# Tuning a nanobody against a BrnT family toxin

The target was a bacterial BrnT family toxin.

Target sequence: MDFLKLSGFEWDEGNLKKILERIDPHIVEMAFLGEPWVALSQKFSKGEPRWFLINQVENRHVFVVFTIRGNKIRVVSARRMHSKEVKHYEKEFKKKEKTD

Starting nanobody, numbered sequentially along the chain: QVKLEESGGGLVQAGRSLRLSCAASEHLFNILVMGWFRQAPGKERESVAVISLSTGKTSYADSVKGRFTISRDNAKKTLYLQMNSLKPEDTAVYYCAALYVGPGLHQSWGQGTQVTVSS

In silico complex, binder last:
């Protein structure tokens, strides 16, 4: 298996198997670039800070939960989003576009 | 910390080609992903093409597949976008962006380069 640790992302047997069942890891890495909505998540934080990220890759929205360990991003979970989930988070994203 | 400078934009006739370049001025940081984005007047900025620097895998917007090619010259630390069969709909400001790790996770954007495609 050539899924060795990537530069700047931490992939190992502990997280890679679960992620591959849902989404290609390179799609997950690409979701970090652009204008993702990123927030600290109390729901997903347990003993360490966890963030969630939402962005589009290939015209599909991706939801990613991650943490930082050392100087690497550790993806905890990732999946494509359903349309009703996207609409929910778009309301939160549009609030950030409001000017003073 | 990573500074990006785009070049190669301009006015071009529909059906013709243009090649954009993006030079990274600082390369001491670990760059993970790079890409090209564009913003047309009155529209939101959209992803055009993205490349993973660790795997070389690429992703393209549906509107540019088969016409645009993203690539990188590792020796020169330069990102390219080859734009073939240009259409008036491709008219936009094109931005280079990079995701990198230094102290923390960071993203840099270039200032943009105008591409105008006349019919």
């Amino acid at each position: 298996m050539d899924f060795l640790k990537l530069s700047g992302f931490e992939w190992d047997e502990g997280n890679l198997k679960k992620i591959l069942e849902r989404i290609d890891p390179h799609i997950v890495e690409m979701a970090f670039l652009g204008e993702p909505w990123v927030a600290l998540s109390q729901k997903f934080s347990k003993g360490e800070p966890r963030w969630f990220l939402i962005n589009q890759v290939e015209n599909r929205h991706v939801f990613v939960v991650f943490t930082i360990r050392g100087n690497k991003i550790r993806v905890v979970s990732a999946r494509r989003m359903h349309s009703k989930e996207v609409k929910h988070y778009e309301k939160e994203f549009k609030k950030k576009e409001k000017t003073d | 910390q990573v500074k990006l400078e785009e070049s190669g934009g301009g006015l071009v006739q529909a059906g013709r080609s243009l090649r954009l370049s993006c030079a990274a001025s600082e390369h001491l940081f670990n760059i993970l992903v790079m890409g090209w984005f564009r913003q047309a007047p009155g529209k939101e900025r959209e992803s055009v093409a993205v490349i993973s620097l660790s795997t070389g895998k690429t992703s393209y917007a549906d509107s540019v597949k088969g016409r645009f090619t993203i690539s990188r010259d590792n020796a020169k630390k330069t990102l390219y976008l080859q734009m073939n069969s240009l259409k008036p709909e491709d008219t936009a400001v094109y931005y280079c962006a990079a995701l990198y790790v230094g102290p923390g996770l960071h993203q840099s954007w270039g200032q943009g380069t105008q591409v105008t495609v006349s019919s």

All structures and changes in binding described here were computed predictions, with nothing measured in the lab.

## The CDR3 loop and its neighbors

The first variant combined L32W in the binder's CDR1 loop, S59K in CDR2 and L99Y in CDR3, and the modelled interface deteriorated sharply. Originally, Leu32 lay against the target's Gly8 and Phe9, Leu99 against its Phe32, and Ser59 touched its Met30 while hydrogen bonding to its Glu58. With larger side chains at all three sites, the binder could not be placed reliably. Crowding was a plausible cause, but no single swap could be blamed.

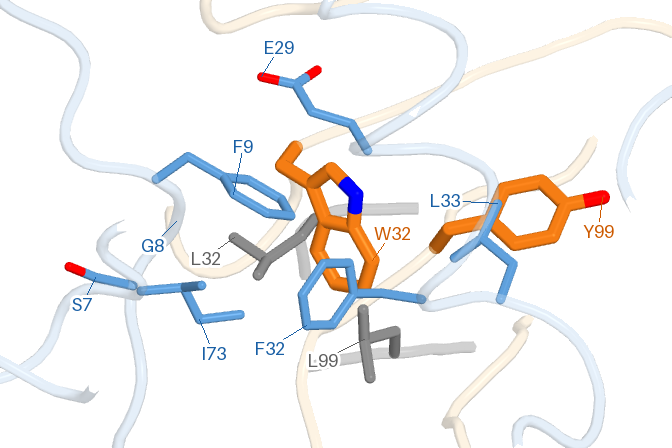
L32W and L99Y near the target's Gly8, Phe9, Phe32 and Leu33, with old side chains in gray, new ones in orange and target residues in blue. The close-ups each come from a single predicted structure, whose polar contacts are dashed; a bond that most other predictions lack is treated as absent in the text.

L99A, made alone on the starting design, was predicted to improve binding greatly. Where the leucine had met the target's Phe32, the alanine met its Leu33, and the whole binder shifted. Val33, Ser54 and Val101 gained contacts with the target's Glu29, Ser7 and Ile73, respectively, while the binder's Leu105 left that isoleucine. The shorter side chain probably let the surrounding loops settle more favorably. This variant became the running best.

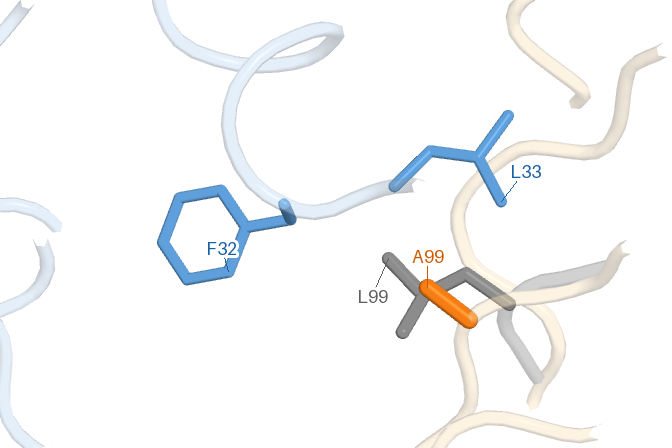
L99A beside the target's Phe32 and Leu33.

## Across CDR1 and CDR2

With L32V in CDR1 and S54E and T55S in CDR2, predicted affinity decreased. Val32 still reached the target's Gly8 and Phe9, but not its Ile73 as leucine had. Ser54 had hydrogen bonded to the target's Glu29; glutamate lost that bond and may have been repelled by the like charge. Binder position 55 stayed on the fringe with either residue.

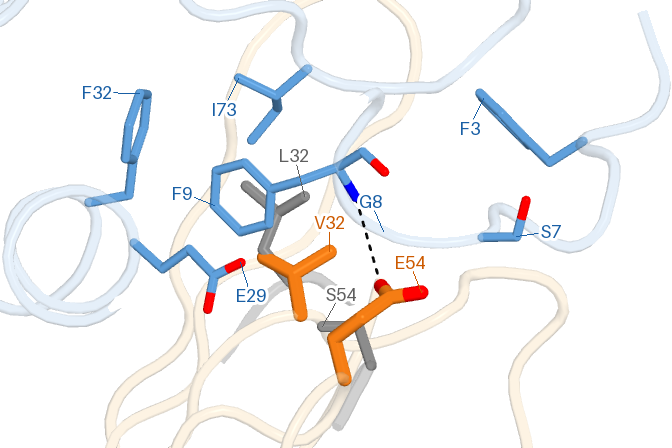
S54E and L32V among the target's Ser7, Gly8, Phe9, Glu29 and Ile73.

Pairing V33G in CDR1 with S59F in CDR2 was predicted to be deleterious. Val33 had rested on the target's Glu29 and Leu33, whereas glycine, lacking a side chain, only grazed the leucine. Phe59 lay against the target's His26 and Met30 but could not keep serine's hydrogen bond to its Glu58. New backbone bonds from CDR1 to the target's Leu6 apparently did not compensate.

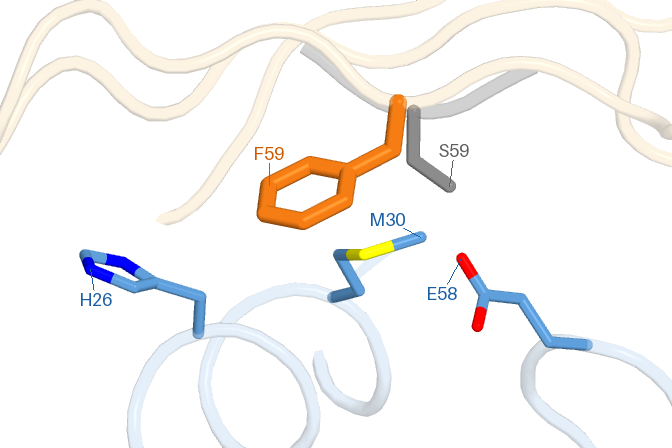
S59F with the target's His26, Met30 and Glu58.

The next variant changed each loop, with G35E in CDR1, S54F in CDR2 and L105S in CDR3. Predicted affinity decreased steeply, and no dependable bound arrangement emerged. Gly35 had sat at the edge of the target's Leu33, a hydrophobic setting that might suit a charge poorly. The other swaps removed the hydroxyl that bonded to the target's Glu29 and the leucine that covered its Phe32. Any of these could have mattered.

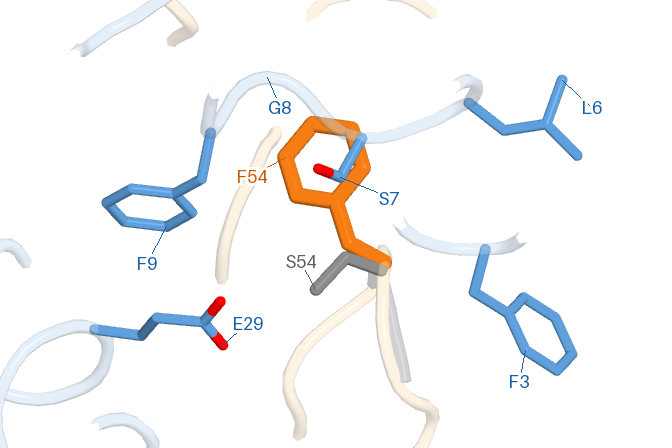
S54F near the target's Ser7, Phe9 and Glu29, with the variant laid onto the earlier design's pose.

L32W in CDR1, together with V50R and S54H in CDR2, was predicted to impair binding. Trp32 touched the target's Ser7 instead of its Gly8, Phe9 and Ile73. Arg50 kept valine's contacts and added hydrogen bonds to the target backbone at Met30, Leu33 and Gln56. However, binder positions 52 and 54 both lost their bonds to the target's Glu29, and Ser59 lost its bond to the target's Glu58. The new contacts seemed to be worth less than those displaced.

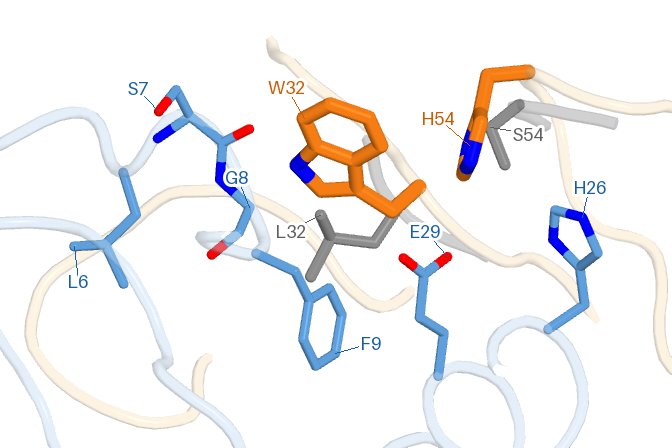
L32W and S54H near the target's Ser7, Gly8, Phe9 and Glu29, with the old binder laid onto the new pose.

When S54N and K57T in CDR2 were combined with L105N in CDR3, the modelled interface deteriorated severely. In the running best, Ser54, Lys57 and Leu105 engaged the target's Glu29, His26 and Phe32, respectively. The variant's position was too uncertain to read contacts from, although a polar asparagine would be expected to cover a phenylalanine ring less well than leucine.

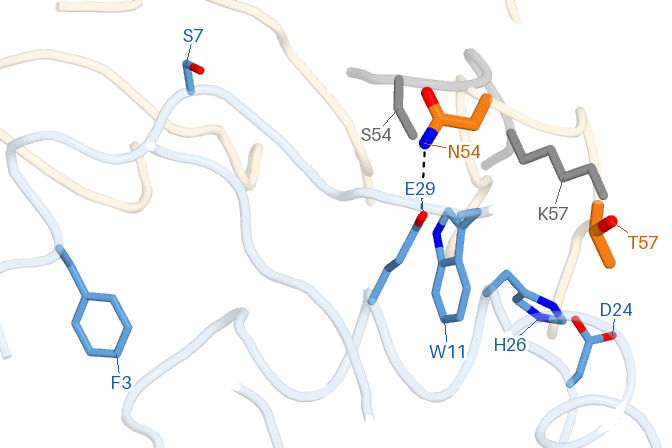
S54N and K57T alongside the target's Ser7, Asp24, His26 and Glu29.

N30T in CDR1 plus S54L in CDR2 was predicted to be strongly deleterious, leaving no trustworthy model of the complex. Asn30 had hydrogen bonded to the backbone of the target's Asn71, and Ser54 to its Glu29. A leucine side chain cannot donate such a bond, which offered one possible explanation, but the swaps were not separated. The running best still carried only L99A.

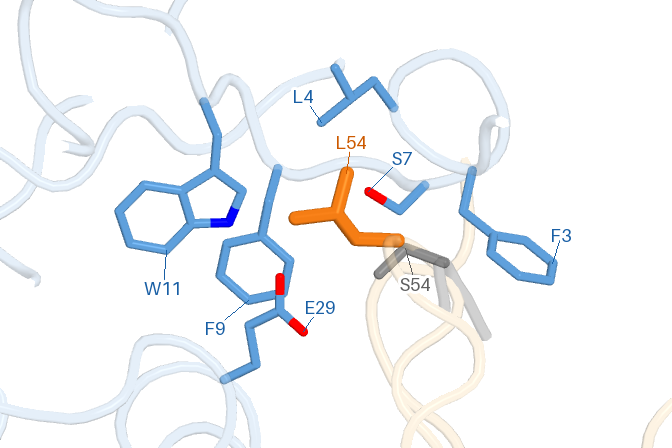
S54L amid the target's Phe3, Ser7, Trp11 and Glu29.

## Around the target's Phe32

With L53W in CDR2 and L105Y in CDR3, predicted affinity increased. Tyr105 kept leucine's contact with the target's Phe32, hydrogen bonded to that residue's backbone and also reached the target's Ile73. A ring tipped with a hydroxyl seemed well suited to a hydrophobic patch with exposed backbone. Binder position 53 made no consistent contact before or after, so the tyrosine was the likelier contributor, though it was not tested alone. Both swaps joined the running best.

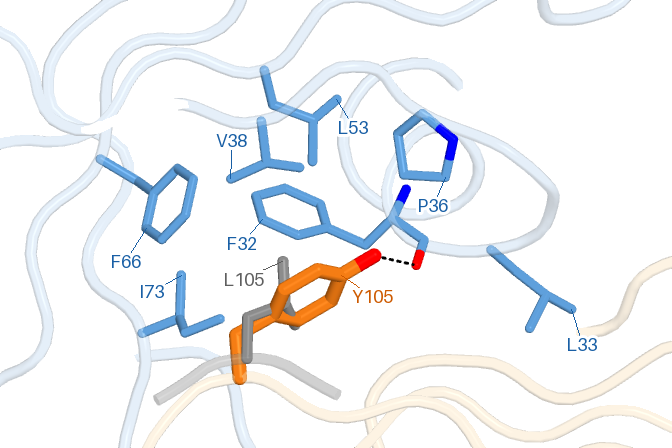
L105Y among the target's Phe32, Pro36, Val38 and Ile73.

## The CDR1 face and the target's Asp24

K57R, a single swap in CDR2, was predicted to be neutral. Arginine lay against the target's His26 as lysine had and added a salt bridge to its Asp24, while the binder's Thr55 slipped off the histidine. Salt bridges often gain little because both charges must shed water, which may have applied here. The swap was not kept.

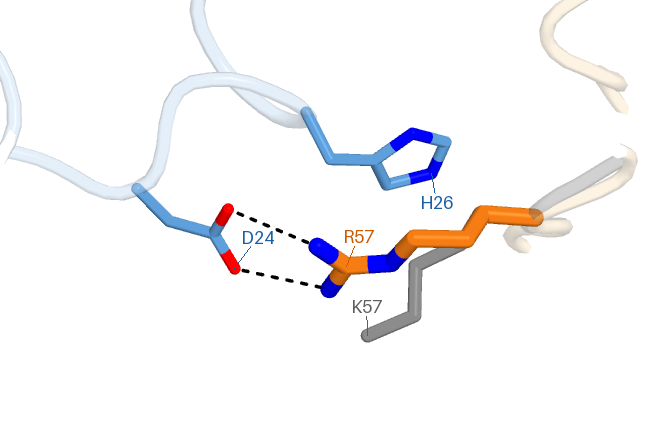
K57R beside the target's Asp24 and His26.

N30W in CDR1 left predicted affinity essentially unchanged. In the running best, Asn30 only brushed the target's Ser7, Gly8 and Asn71, whereas the broad tryptophan ring rested on its Asn71 and Lys72. The binder's Ser54 also gained a bond to the target's Glu29. The contacts did not explain why these additions made no difference, and the running best stood.

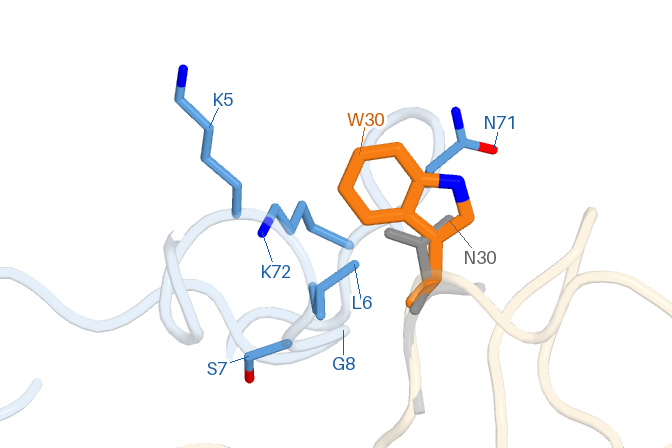
N30W near the target's Ser7, Gly8, Asn71 and Lys72.

Combining L32F and V33K in CDR1 with Q107F in CDR3 was predicted to impair binding severely, and the binder's placement became unreliable. Leu32 had covered the target's Gly8 and Phe9, Val33 had met its Glu29 and Leu33, and Gln107 had bonded to the backbone of its Gly34. All three replacements were bulkier, and phenylalanine lacks glutamine's amide, so crowding or a lost hydrogen bond may have contributed.

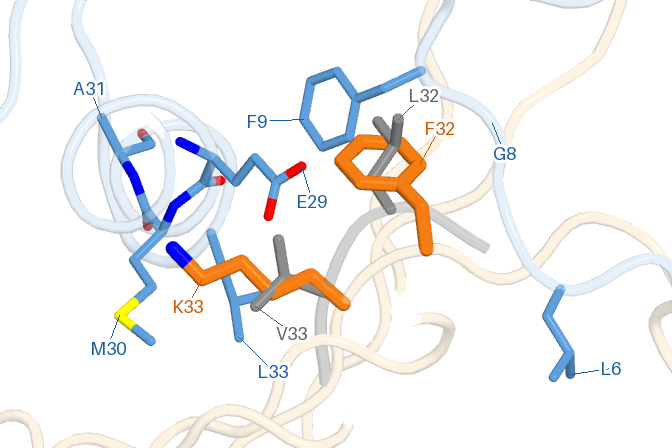
L32F and V33K near the target's Gly8, Phe9, Glu29 and Leu33, with the variant laid onto the earlier design's pose.

When F29S and N30W in CDR1 were made together with K57R in CDR2, the modelled interface improved. Trp30 again replaced asparagine's glancing contacts with firmer ones to the target's Asn71 and Lys72, and Arg57 again added the bridge to its Asp24. The binder's Ser54 and Ser59 gained hydrogen bonds to the target's Glu29 and His26, respectively.

Binder position 29 had no lasting target contact as either residue. Since the other two swaps had each been neutral alone, serine may have altered how the loop sat, or small effects may have added up. All three entered the running best.

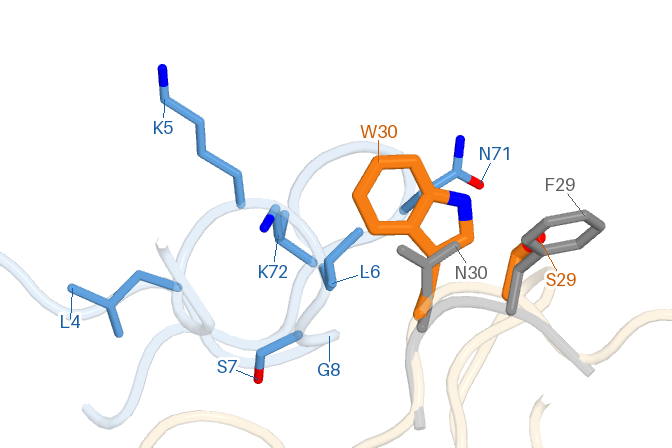
N30W and F29S with the target's Leu6, Ser7, Gly8, Asn71 and Lys72.

## Near the target's His26 and Glu29

Three CDR2 swaps, S52R, S54G and T55E, were together predicted to be highly deleterious. Both serines had hydrogen bonded to the target's Glu29. Arg52 formed a salt bridge with it and bonded to the target's His26, but Gly54 lost its bond, and position 55 remained peripheral. In CDR1, Ile31 lost a backbone bond to the target's Gly8, and Trp30 and Val33 each shed a contact. Accommodating the altered CDR2 may have pried the neighboring loop away.

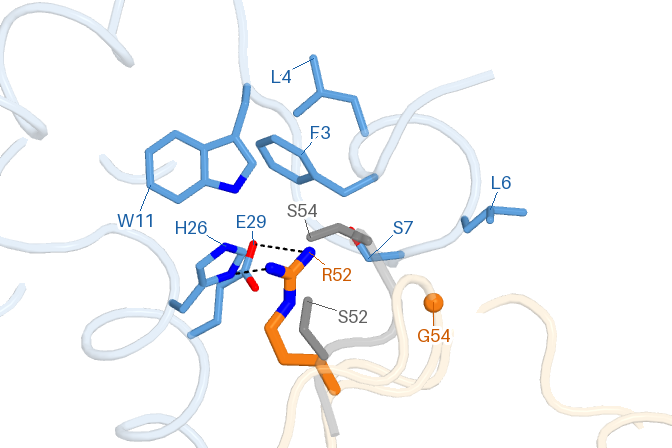
S52R and S54G near the target's Ser7, His26 and Glu29.

With W30D in CDR1, S59D in CDR2 and A97Y in CDR3, predicted affinity decreased drastically, and no credible complex emerged. Aspartates replaced the ring that lay on the target's Asn71 and Lys72 and the serine that engaged its His26 and Met30. Ala97 had only skimmed the target's Leu33, and there may have been no room for tyrosine. The individual effects could not be separated.

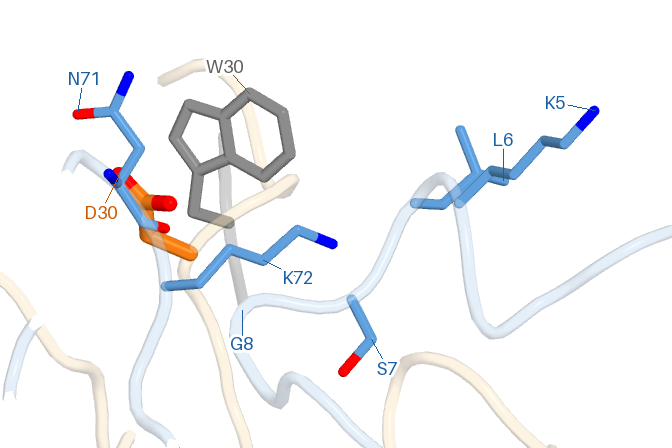
W30D beside the target's Asn71 and Lys72, with the variant laid onto the earlier design's pose.

S54R alone in CDR2 was predicted to be neutral. Arginine exchanged serine's hydrogen bond to the target's Glu29 for a salt bridge and stretched along its Ser7 and Trp11. Meanwhile, the binder's Tyr105 lost touch with the target's Pro36 and Val38, perhaps offsetting the gain. The site apparently tolerated a long side chain that still engaged the glutamate, but the running best kept serine.

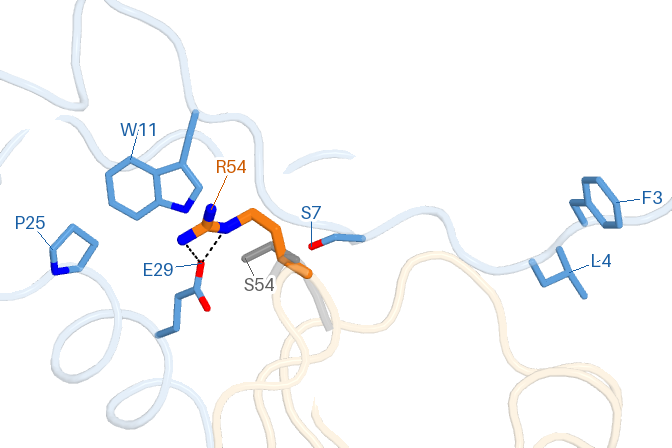
S54R among the target's Ser7, Trp11 and Glu29.

## Along the target's Gly8 and Phe9

After L32Y in CDR1 and T55V in CDR2, the modelled interface deteriorated greatly. Tyr32 met the target's Gly8, Phe9 and Ile73 just as leucine had, and Val55 reached its His26, where threonine had only grazed its Phe3. Yet the binder's Ile31 lost its backbone bond to the target's Gly8, Ser59 its bond to the target's His26, and Trp30 its contact with the target's Lys72. Either swap might have nudged these neighbors out of place.

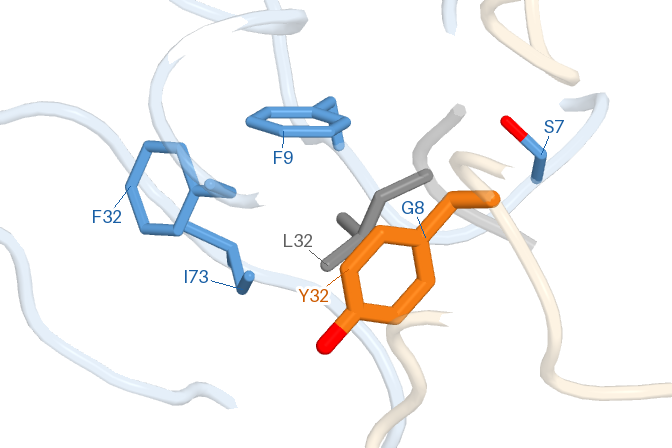
L32Y against the target's Gly8, Phe9 and Ile73.

## What this target wants from a binder

The best design overall carried F29S, N30W, L53W, K57R, L99A and L105Y. Its interface was modelled with confidence, and it was predicted to bind far better than the starting nanobody.

Final sequence: QVKLEESGGGLVQAGRSLRLSCAASEHLSWILVMGWFRQAPGKERESVAVISWSTGRTSYADSVKGRFTISRDNAKKTLYLQMNSLKPEDTAVYYCAAAYVGPGYHQSWGQGTQVTVSS

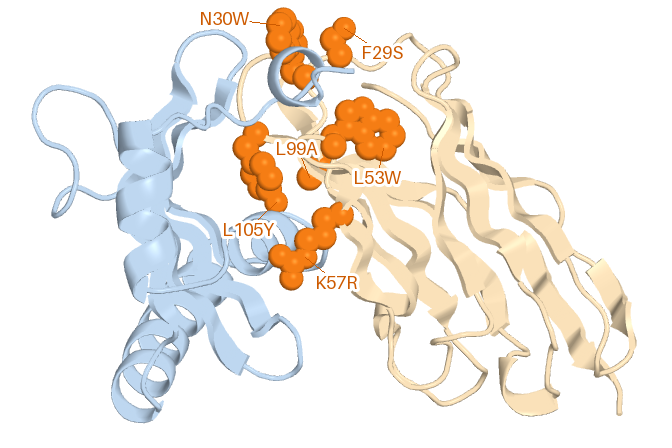
The final complex, with the target in pale blue, the binder in pale orange and side chains that differ from the start as orange spheres.

The predictions most clearly favored a small side chain at binder position 99, facing the target's Phe32 and Leu33. Around it, they favored hydrophobic cover: tyrosine at 105, with its added backbone bond, and the moderately sized Leu32 and Val33. The binder's Phe37, Gln107 and Trp109 completed the contacts around the target's Leu33 and Gly34.

In CDR2, the predictions favored polar partners for the target's helix, with serines at 52 and 54 for its Glu29 and at 59 for its His26. Arginine served about as well at 54. Tryptophan at binder position 30 and arginine at 57 added contacts, but a predicted gain appeared only when they came together with F29S.

The predictions disfavored variants that resized the binder's Leu32 or Val33, put a small polar residue at 105, or left position 54 without a bond to the target's Glu29, although each of those warnings came from combined swaps. They also disfavored buying new contacts at the cost of existing hydrogen bonds, including the backbone link between the binder's Ile31 and the target's Gly8.